# Mutations in an antibody Fv directed at Orphan protein

The target is Orphan protein: MTTIKDQDHSKNQQLLRNIVLHAVDQANFTIKNLAKRPTVAMLMECENCLTDFMPVVQMIAVDHIEYAPVYDQMATALDAAQIHGEPVLIELN

The starting Fv, numbered sequentially along its heavy (H:) and light (L:) chains, is: VH: QVELVQSGAEVKKPGESLKISCKGSGYQFTFWSIGWVRQAPGKGLEWMGIIHPFFSEIRYSPSFQGQVTISADKSISTAYLQWSSLKASDTAMYYCAREAKTPTSVYLYYWGQGTLVTVSS VL: DIALTQPASVSGSPGQSITISCTGTSSDVRIIDYVSWYQQHPGKAPKLMIYEASKRPSGVSNRFSGSKSGNTASLTISGLQAEDEADYYCSSGDRSTATFVFGGGTKLTVL

Structure prediction before any mutation:
Amino acid sequence: MTTIKDQDHSKNQQLLRNIVLHAVDQANFTIKNLAKRPTVAMLMECENCLTDFMPVVQMIAVDHIEYAPVYDQMATALDAAQIHGEPVLIELN
Amino acid sequence: QVELVQSGAEVKKPGESLKISCKGSGYQFTFWSIGWVRQAPGKGLEWMGIIHPFFSEIRYSPSFQGQVTISADKSISTAYLQWSSLKASDTAMYYCAREAKTPTSVYLYYWGQGTLVTVSS
Amino acid sequence: DIALTQPASVSGSPGQSITISCTGTSSDVRIIDYVSWYQQHPGKAPKLMIYEASKRPSGVSNRFSGSKSGNTASLTISGLQAEDEADYYCSSGDRSTATFVFGGGTKLTVL
Repeated sequence: MTTIKDQDHSKNQQLLRNIVLHAVDQANFTIKNLAKRPTVAMLMECENCLTDFMPVVQMIAVDHIEYAPVYDQMATALDAAQIHGEPVLIELN
Repeated sequence: QVELVQSGAEVKKPGESLKISCKGSGYQFTFWSIGWVRQAPGKGLEWMGIIHPFFSEIRYSPSFQGQVTISADKSISTAYLQWSSLKASDTAMYYCAREAKTPTSVYLYYWGQGTLVTVSS
Repeated sequence: DIALTQPASVSGSPGQSITISCTGTSSDVRIIDYVSWYQQHPGKAPKLMIYEASKRPSGVSNRFSGSKSGNTASLTISGLQAEDEADYYCSSGDRSTATFVFGGGTKLTVL
């Protein structure tokens, strides 16, 4: 039996997933652009996108540990871009 | 640009306590782990342990478990290495380093300048 | 547990190539796939030269190369120069445990 509280929690979980999915989609868009055109401009866009969304995903992961792997993949992608100029895609499971 | 700045050199006597620091800047401090590495005079590098500041998750090398305390203060982007009672054998250079990752491995790319700790009577 | 074995010292003359080995003692040869190499001059922090056995970070000279075969990783320095005289460490870092092990280090002397 689903209560009003249970329906609100399920809706919140879907909203959080949609936020994380959006962050992943935006980051992966910039990562794919970097892969196609490895220029300083594409590298900067990739780094900026990751830097902008990582705090959001990390904050969500405080209470929703299932998103900790997404944050970890974003940190990995940012290291790859900043240190090596390499595109590394992020996956949402 | 990423920087790790460590506290200054220390001269101590056996039995004294000590806390040394590593301040990170130029990146979001809570996103990556900070590791500590010891190098005794004329010796090689030894990994001591690591802390993830966001989760406060700490792992120690078995050789250093119970010998030191690793901690962090997120509000000032600083990691710490701490002894409750120093021994002469704690004389060494101590480095902090920020972990970097690939899809398969981890390595230490960003290093602090080192803190020399001298423990002698 | 995991251990990495390096020769204590190697030497070479300017312009020559030298190779430093790093051999894992674990039966799991995958540890060598995770090898990184660090250069350390006296009184300085280590500097990353090679990661993932064979990859070079930006700003590291192409005179430095990494390779692997079996349970051994190798760092090769071609066109040896006086400033290459330093200590060299291999390491392996397991992503899943966020832990490290270092080799014992190799002192390179340029004669």

All structures and binding outcomes described here come from computation, and none has been measured.

## 1. Glutamine in place of L:Pro57

With glutamine in place of L:Pro57, in CDR-L2, the Fv is predicted to bind more tightly than the starting design. Proline only grazes His84 of the target, whose residues carry no prefix. Glutamine hydrogen-bonds to both His84 and the backbone of Ile83, so its longer reach and polar amide probably account for the gain. This mutant becomes the template, the best design so far, on which the next is built and against which it is judged.

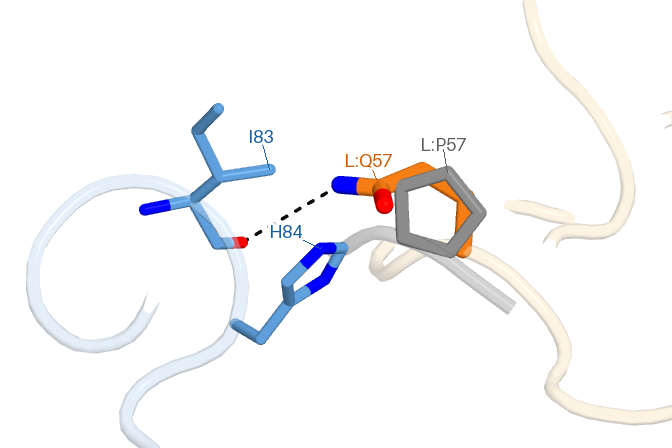
Glutamine (orange) in place of L:Pro57 (gray), with target residues Ile83 and His84 (blue). Dashes in these pictures mark polar contacts in a single prediction; the discussion ignores those that don't recur across predictions.

## 2. Arginine in place of H:Lys101

Arginine in place of H:Lys101, in CDR-H3, gives a mutant predicted to bind more weakly. Lysine forms a salt bridge with Asp72, rests against Thr76 and hydrogen-bonds through its backbone to Asp79. Arginine keeps all of these, so the contacts do not explain the loss, although its broader charged group may fit less comfortably. The template keeps lysine.

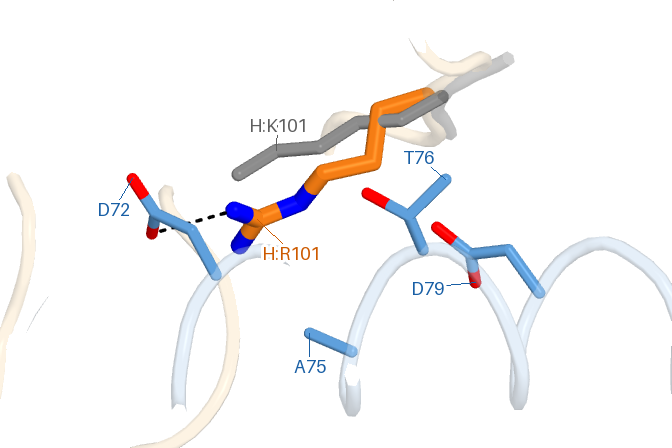
Arginine in place of H:Lys101, with target residues Asp72, Ala75, Thr76 and Asp79.

## 3. Threonine in place of H:Lys101

The mutant with threonine in place of H:Lys101 is also predicted to bind more weakly, and is set aside. It cannot be placed reliably on the target, so its contacts are unknown. Threonine is short and uncharged, and presumably cannot replace the salt bridge from lysine to Asp72.

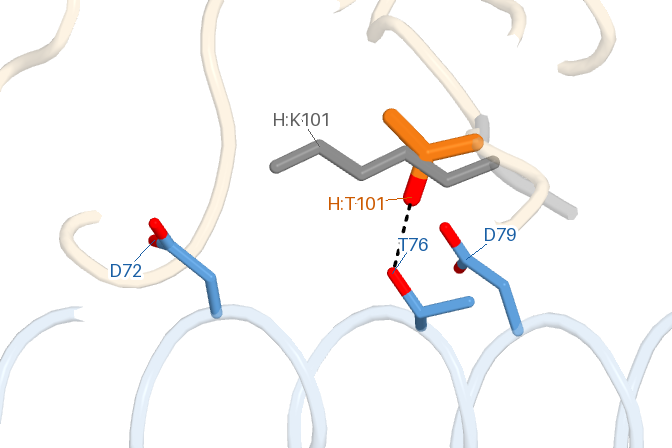
Threonine in place of H:Lys101, with target residues Asp72, Thr76 and Asp79.

## 4. Lysine in place of H:Arg98

When lysine stands in place of H:Arg98, at the base of CDR-H3, the Fv is predicted to bind far more weakly. Arginine forms a salt bridge with Asp79, whereas the mutant has no dependable bound structure. Since the positive charge is conserved, the site seems to need the reach of arginine or the hydrogen-bonding geometry of its flat guanidinium group. Arginine stays.

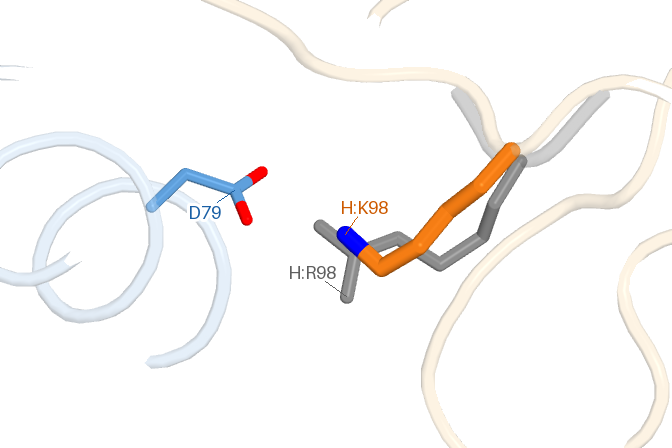
Lysine in place of H:Arg98, overlaid on the template's pose, with target residue Asp79.

## 5. Tyrosine in place of H:Phe31

Tyrosine in place of H:Phe31, in CDR-H1, is predicted to make the Fv bind much more weakly, and is not kept. The phenylalanine ring lies against Met54, Pro55, Gln58 and Tyr71, a largely nonpolar helical surface. Tyrosine adds only a hydroxyl, which may be costly to accommodate there, but the mutant's position on the target is too uncertain to confirm this.

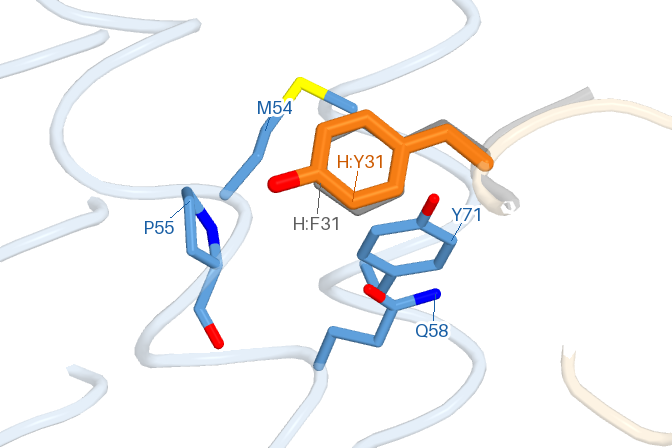
Tyrosine in place of H:Phe31, with target residues Met54, Pro55, Gln58 and Tyr71.

## 6. Valine in place of H:Phe54

A mutant carrying valine in place of H:Phe54, in CDR-H2, is predicted to bind far more weakly. Phenylalanine covers Gln58 and Val62, one helical turn apart, and no trustworthy complex emerges without it. Valine is hydrophobic too, but is probably too short to span the same surface. The template is unchanged.

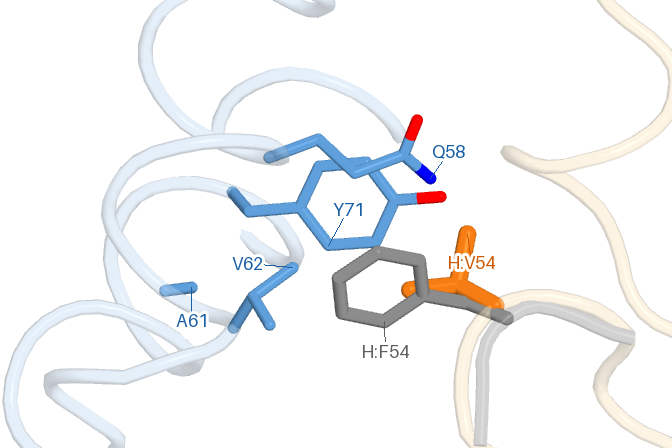
Valine in place of H:Phe54, overlaid on the template's pose, with target residues Gln58, Ala61, Val62 and Tyr71.

## 7. Alanine in place of H:Trp32 and leucine in place of H:Tyr109

With alanine in place of H:Trp32 and leucine in place of H:Tyr109, the Fv is predicted to bind much more weakly. The tryptophan, in CDR-H1, sits against Met54, Ala75, Leu78 and Asp79 and hydrogen-bonds to Asp79, while the tyrosine, in CDR-H3, leans on Ile83. The mutant cannot be positioned with confidence. Removing both aromatic side chains plausibly leaves gaps at the interface, but their separate effects are unknown. Neither mutation is retained.

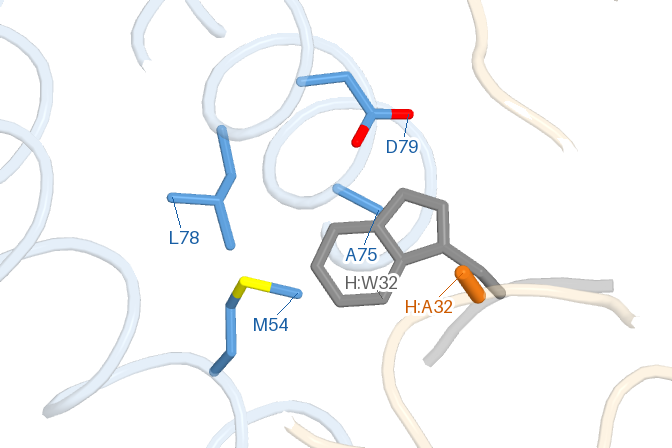
Alanine in place of H:Trp32, with target residues Met54, Ala75, Leu78 and Asp79.

## 8. Phenylalanine in place of H:Trp32 and leucine in place of L:Gln57

With phenylalanine in place of H:Trp32 and leucine in place of L:Gln57, the Fv is predicted to bind more tightly. Phenylalanine preserves the packing against Ala75, Leu78 and Asp79, but gives up Met54 and the hydrogen bond to Asp79. Leucine loses the hydrogen bonds of glutamine and merely brushes Ile83 and His84. Elsewhere, H:Phe31 gains contact with Thr51 and H:Pro103 with Thr76, while Gln58 loses a hydrogen bond from H:Thr30 and its packing with H:Phe31.

The lost hydrogen bonds are evidently dispensable in this combination. The Fv may settle into a better overall fit, though neither mutation can be credited alone. Both enter the template.

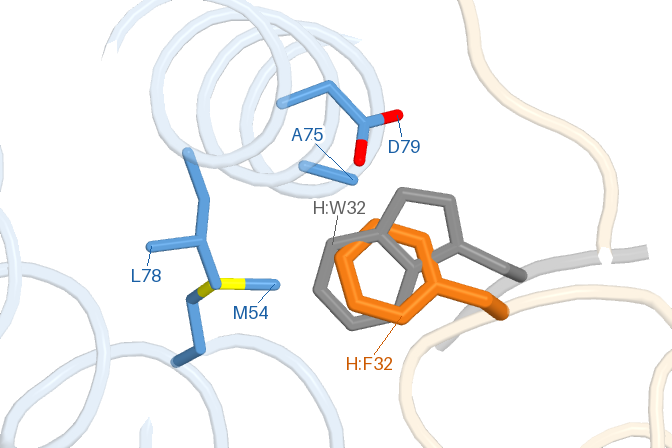
Phenylalanine in place of H:Trp32, with target residues Met54, Ala75, Leu78 and Asp79.

## 9. Glutamine in place of H:Glu57

Glutamine in place of H:Glu57, in CDR-H2, gives a mutant predicted to bind more tightly, and it becomes the template. Neither residue makes a lasting contact with the target, so direct interactions offer no explanation. One possibility is that removing a negative charge eases long-range repulsion from a site that includes Asp72, Asp79 and Glu86.

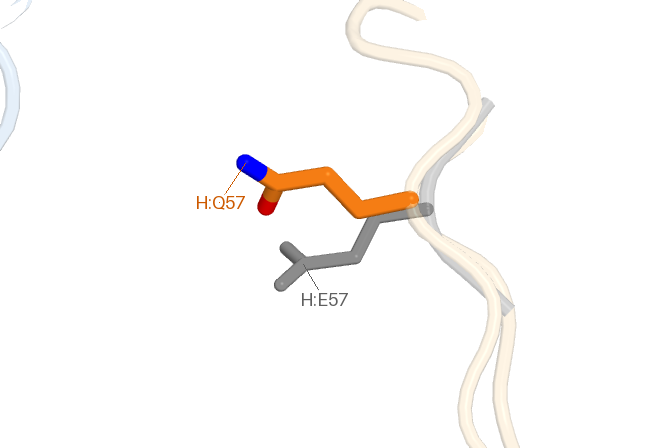
Glutamine in place of H:Glu57, with no target residue near enough to be drawn.

## 10. Tyrosine in place of H:Phe55

The Fv with tyrosine in place of H:Phe55, in CDR-H2, is predicted to bind more weakly. Phenylalanine fits against Gln58, Ala61 and Tyr71, whereas tyrosine loses Gln58 and only skims the other two. The hydroxyl appears to draw or push the ring away from this patch, and the template keeps phenylalanine.

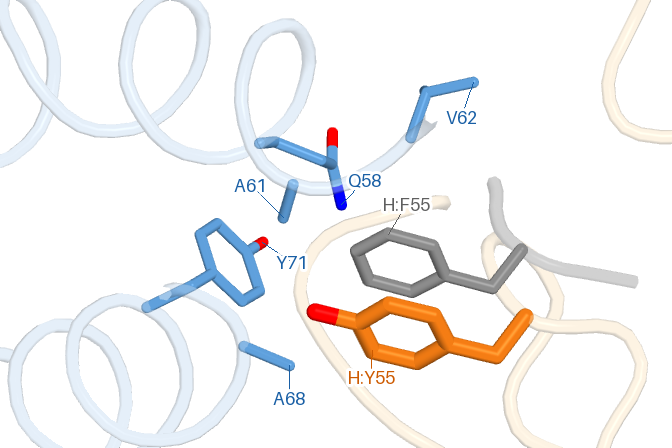
Tyrosine in place of H:Phe55, with target residues Gln58, Ala61, Val62, Ala68 and Tyr71.

## 11. Tyrosine in place of H:Phe31 on the current template

On the current template, tyrosine in place of H:Phe31 yields an Fv predicted to bind far more weakly. Phenylalanine here contacts Thr51, Met54 and Pro55, and its backbone hydrogen-bonds to Tyr71. Tyrosine keeps that bond, adds one to the backbone of Thr51, and lies against Met54, Pro55, Gln58 and Tyr71. Nearby, H:Thr30 gains a backbone hydrogen bond to Tyr71, and H:Phe55 loses its packing with Gln58.

These contacts do not readily explain so large a loss. Burying the hydroxyl may cost more than its hydrogen bond repays, which would also fit mutant 5. The mutation is again discarded.

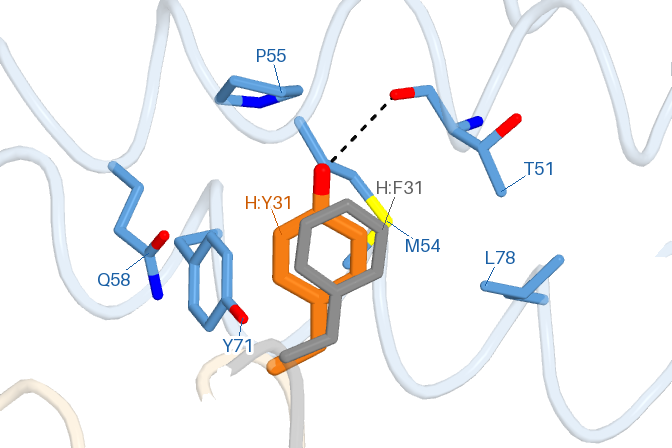
Tyrosine in place of H:Phe31, with target residues Thr51, Met54, Pro55, Gln58, Tyr71 and Leu78.

## 12. Methionine in place of H:Phe32 and aspartate in place of H:Glu99

The mutant combining methionine in place of H:Phe32 with aspartate in place of H:Glu99 is predicted to bind much more weakly. In the template, phenylalanine rests on Ala75, Leu78 and Asp79, and the CDR-H3 glutamate scarcely reaches Asp79. No reliable complex is obtained for the mutant. Flexible methionine may pack less well than a rigid ring, or the shorter acid may disturb CDR-H3, and the two effects cannot be separated. Both mutations are dropped.

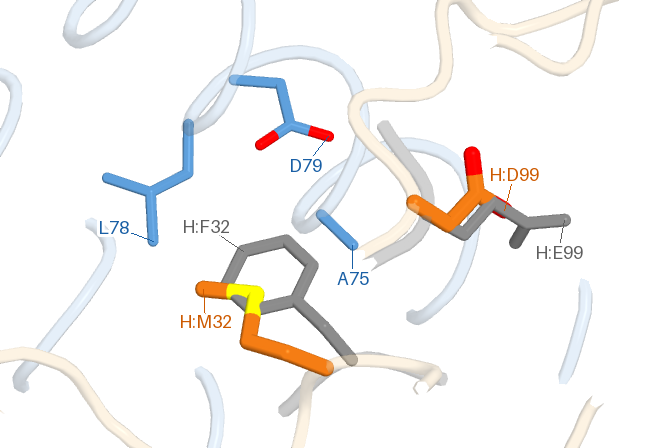
Methionine in place of H:Phe32 and aspartate in place of H:Glu99, overlaid on the template's pose, with target residues Ala75, Leu78 and Asp79.

## 13. Tryptophan in place of H:Ser33

With tryptophan in place of H:Ser33, in CDR-H1, the Fv is predicted to bind about as tightly as before. Neither side chain engages the target consistently, which probably explains why so much extra bulk matters so little. The template retains serine.

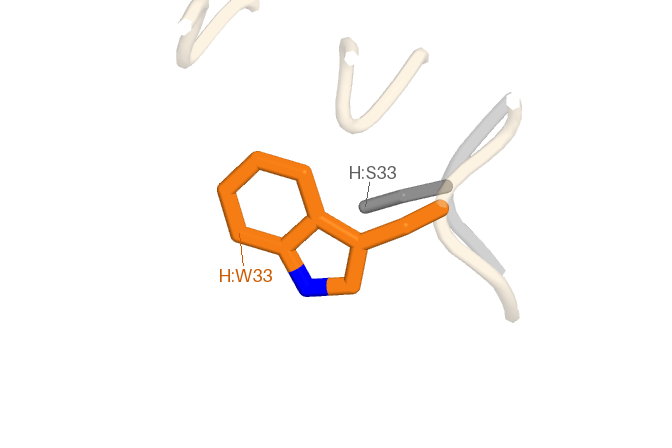
Tryptophan in place of H:Ser33, with no target residue close enough to appear.

## 14. Leucine in place of H:Pro103 and asparagine in place of H:Tyr107

Leucine in place of H:Pro103 and asparagine in place of H:Tyr107, both in CDR-H3, produce a mutant predicted to bind far more weakly. Proline sits against Thr76 and tyrosine hydrogen-bonds to His84, but the mutant's bound arrangement is unresolved. Losing proline could loosen the loop, and asparagine may fall short of His84, so either mutation or both could be responsible. Neither is carried forward.

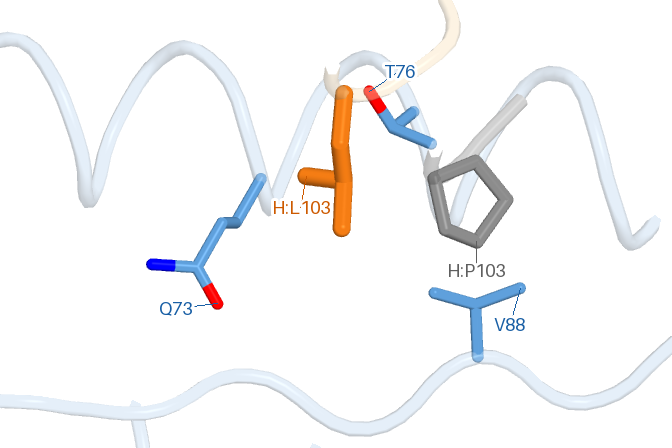
Leucine in place of H:Pro103, with target residues Gln73, Thr76 and Val88.

## 15. Alanine in place of H:Thr102

When alanine stands in place of H:Thr102, in CDR-H3, the Fv is predicted to bind more weakly. Both residues make only glancing contact with Thr76, and H:Lys101 even gains packing against Ala75, so the contacts leave the loss unexplained. Threonine, which may help to shape the loop, remains in the template.

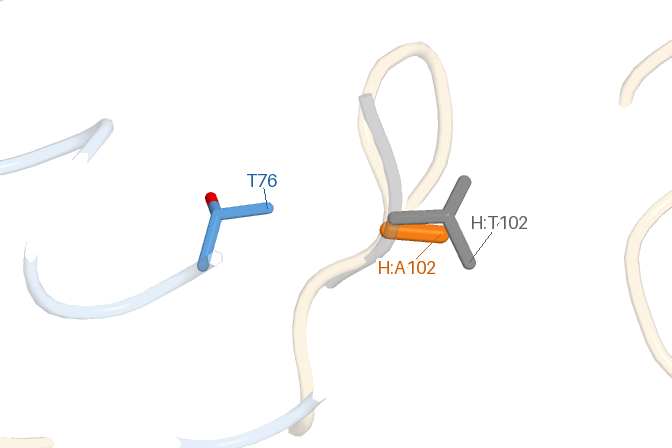
Alanine in place of H:Thr102, with target residue Thr76.

## 16. Tyrosine in place of H:Ala100

Tyrosine in place of H:Ala100, in CDR-H3, is predicted to make the Fv bind much more weakly. Alanine lightly touches Asp79 and Ile83, and the mutant finds no well-defined position on the target. There may be too little room for a ring so close to where H:Arg98 and H:Lys101 meet Asp79. Alanine is kept.

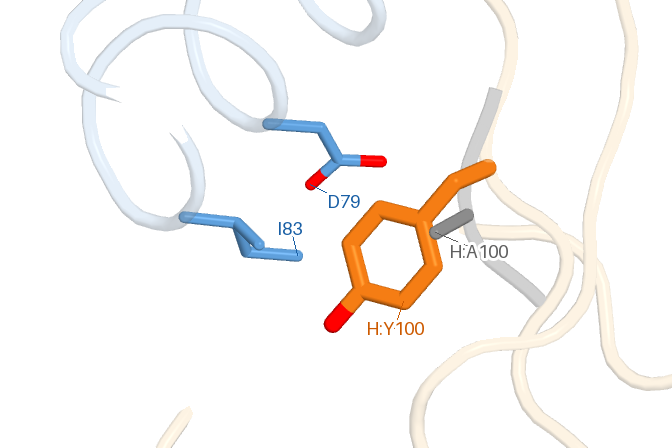
Tyrosine in place of H:Ala100, with target residues Asp79 and Ile83.

## 17. Asparagine in place of H:Tyr109

A mutant with asparagine in place of H:Tyr109, in CDR-H3, is predicted to bind far more weakly, and the template stands. Tyrosine offers Ile83 a broad surface that a small polar amide is unlikely to match, although the mutant's own contacts cannot be established. Unlike mutant 7, this single mutation shows that the position matters on its own.

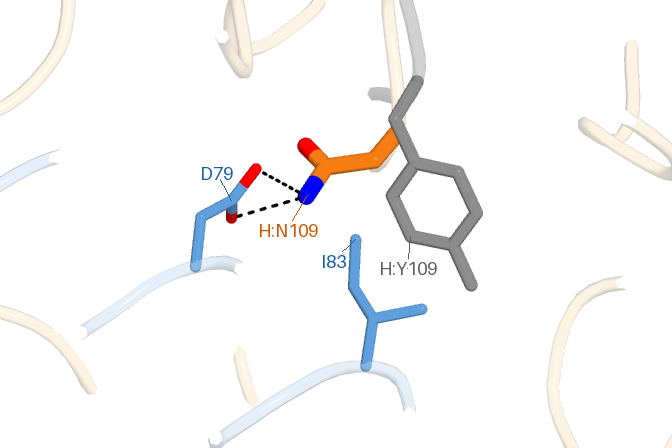
Asparagine in place of H:Tyr109, with target residues Asp79 and Ile83.

## The resulting design and the target's preferences

The best design overall is mutant 9: VH: QVELVQSGAEVKKPGESLKISCKGSGYQFTFFSIGWVRQAPGKGLEWMGIIHPFFSQIRYSPSFQGQVTISADKSISTAYLQWSSLKASDTAMYYCAREAKTPTSVYLYYWGQGTLVTVSS VL: DIALTQPASVSGSPGQSITISCTGTSSDVRIIDYVSWYQQHPGKAPKLMIYEASKRLSGVSNRFSGSKSGNTASLTISGLQAEDEADYYCSSGDRSTATFVFGGGTKLTVL

It carries phenylalanine in place of H:Trp32, glutamine in place of H:Glu57 and leucine in place of L:Pro57. It is predicted to bind far more tightly than the starting Fv, and its interface is modelled with moderate confidence.

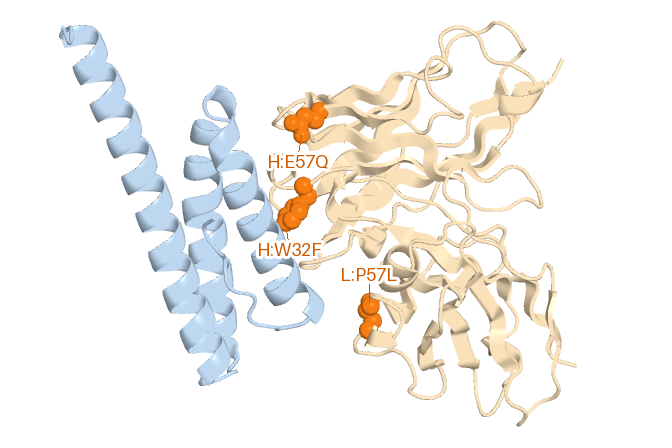
The whole final complex, with the target in pale blue, the Fv in pale orange and the side chains that differ from the start as orange spheres.

The predictions favor aromatic packing along the target's helices: H:Phe31 on Thr51, Met54 and Pro55; H:Phe32 on Ala75, Leu78 and Asp79; H:Phe54 on Gln58, Met59 and Val62; H:Phe55 on Gln58, Ala61 and Tyr71; and H:Tyr109 on Ile83. They also favor particular cations opposite the target's aspartates, with H:Arg98 at Asp79 and H:Lys101 at Asp72. L:Arg95 pairs with Asp72 as well, and H:Tyr107 and L:Tyr51 hydrogen-bond to His84, though none of these three is tested alone. At the periphery, neutral H:Gln57 is preferred to glutamate. Glutamine is preferred to L:Pro57, while L:Leu57 and H:Phe32 are supported only as a pair.

The predictions disfavor adding a hydroxyl to H:Phe31 or H:Phe55, exchanging lysine and arginine at the heavy-chain salt bridges, and replacing H:Phe54 or H:Tyr109 with small side chains. Within CDR-H3, they also argue against enlarging H:Ala100 or shortening H:Lys101 or H:Thr102.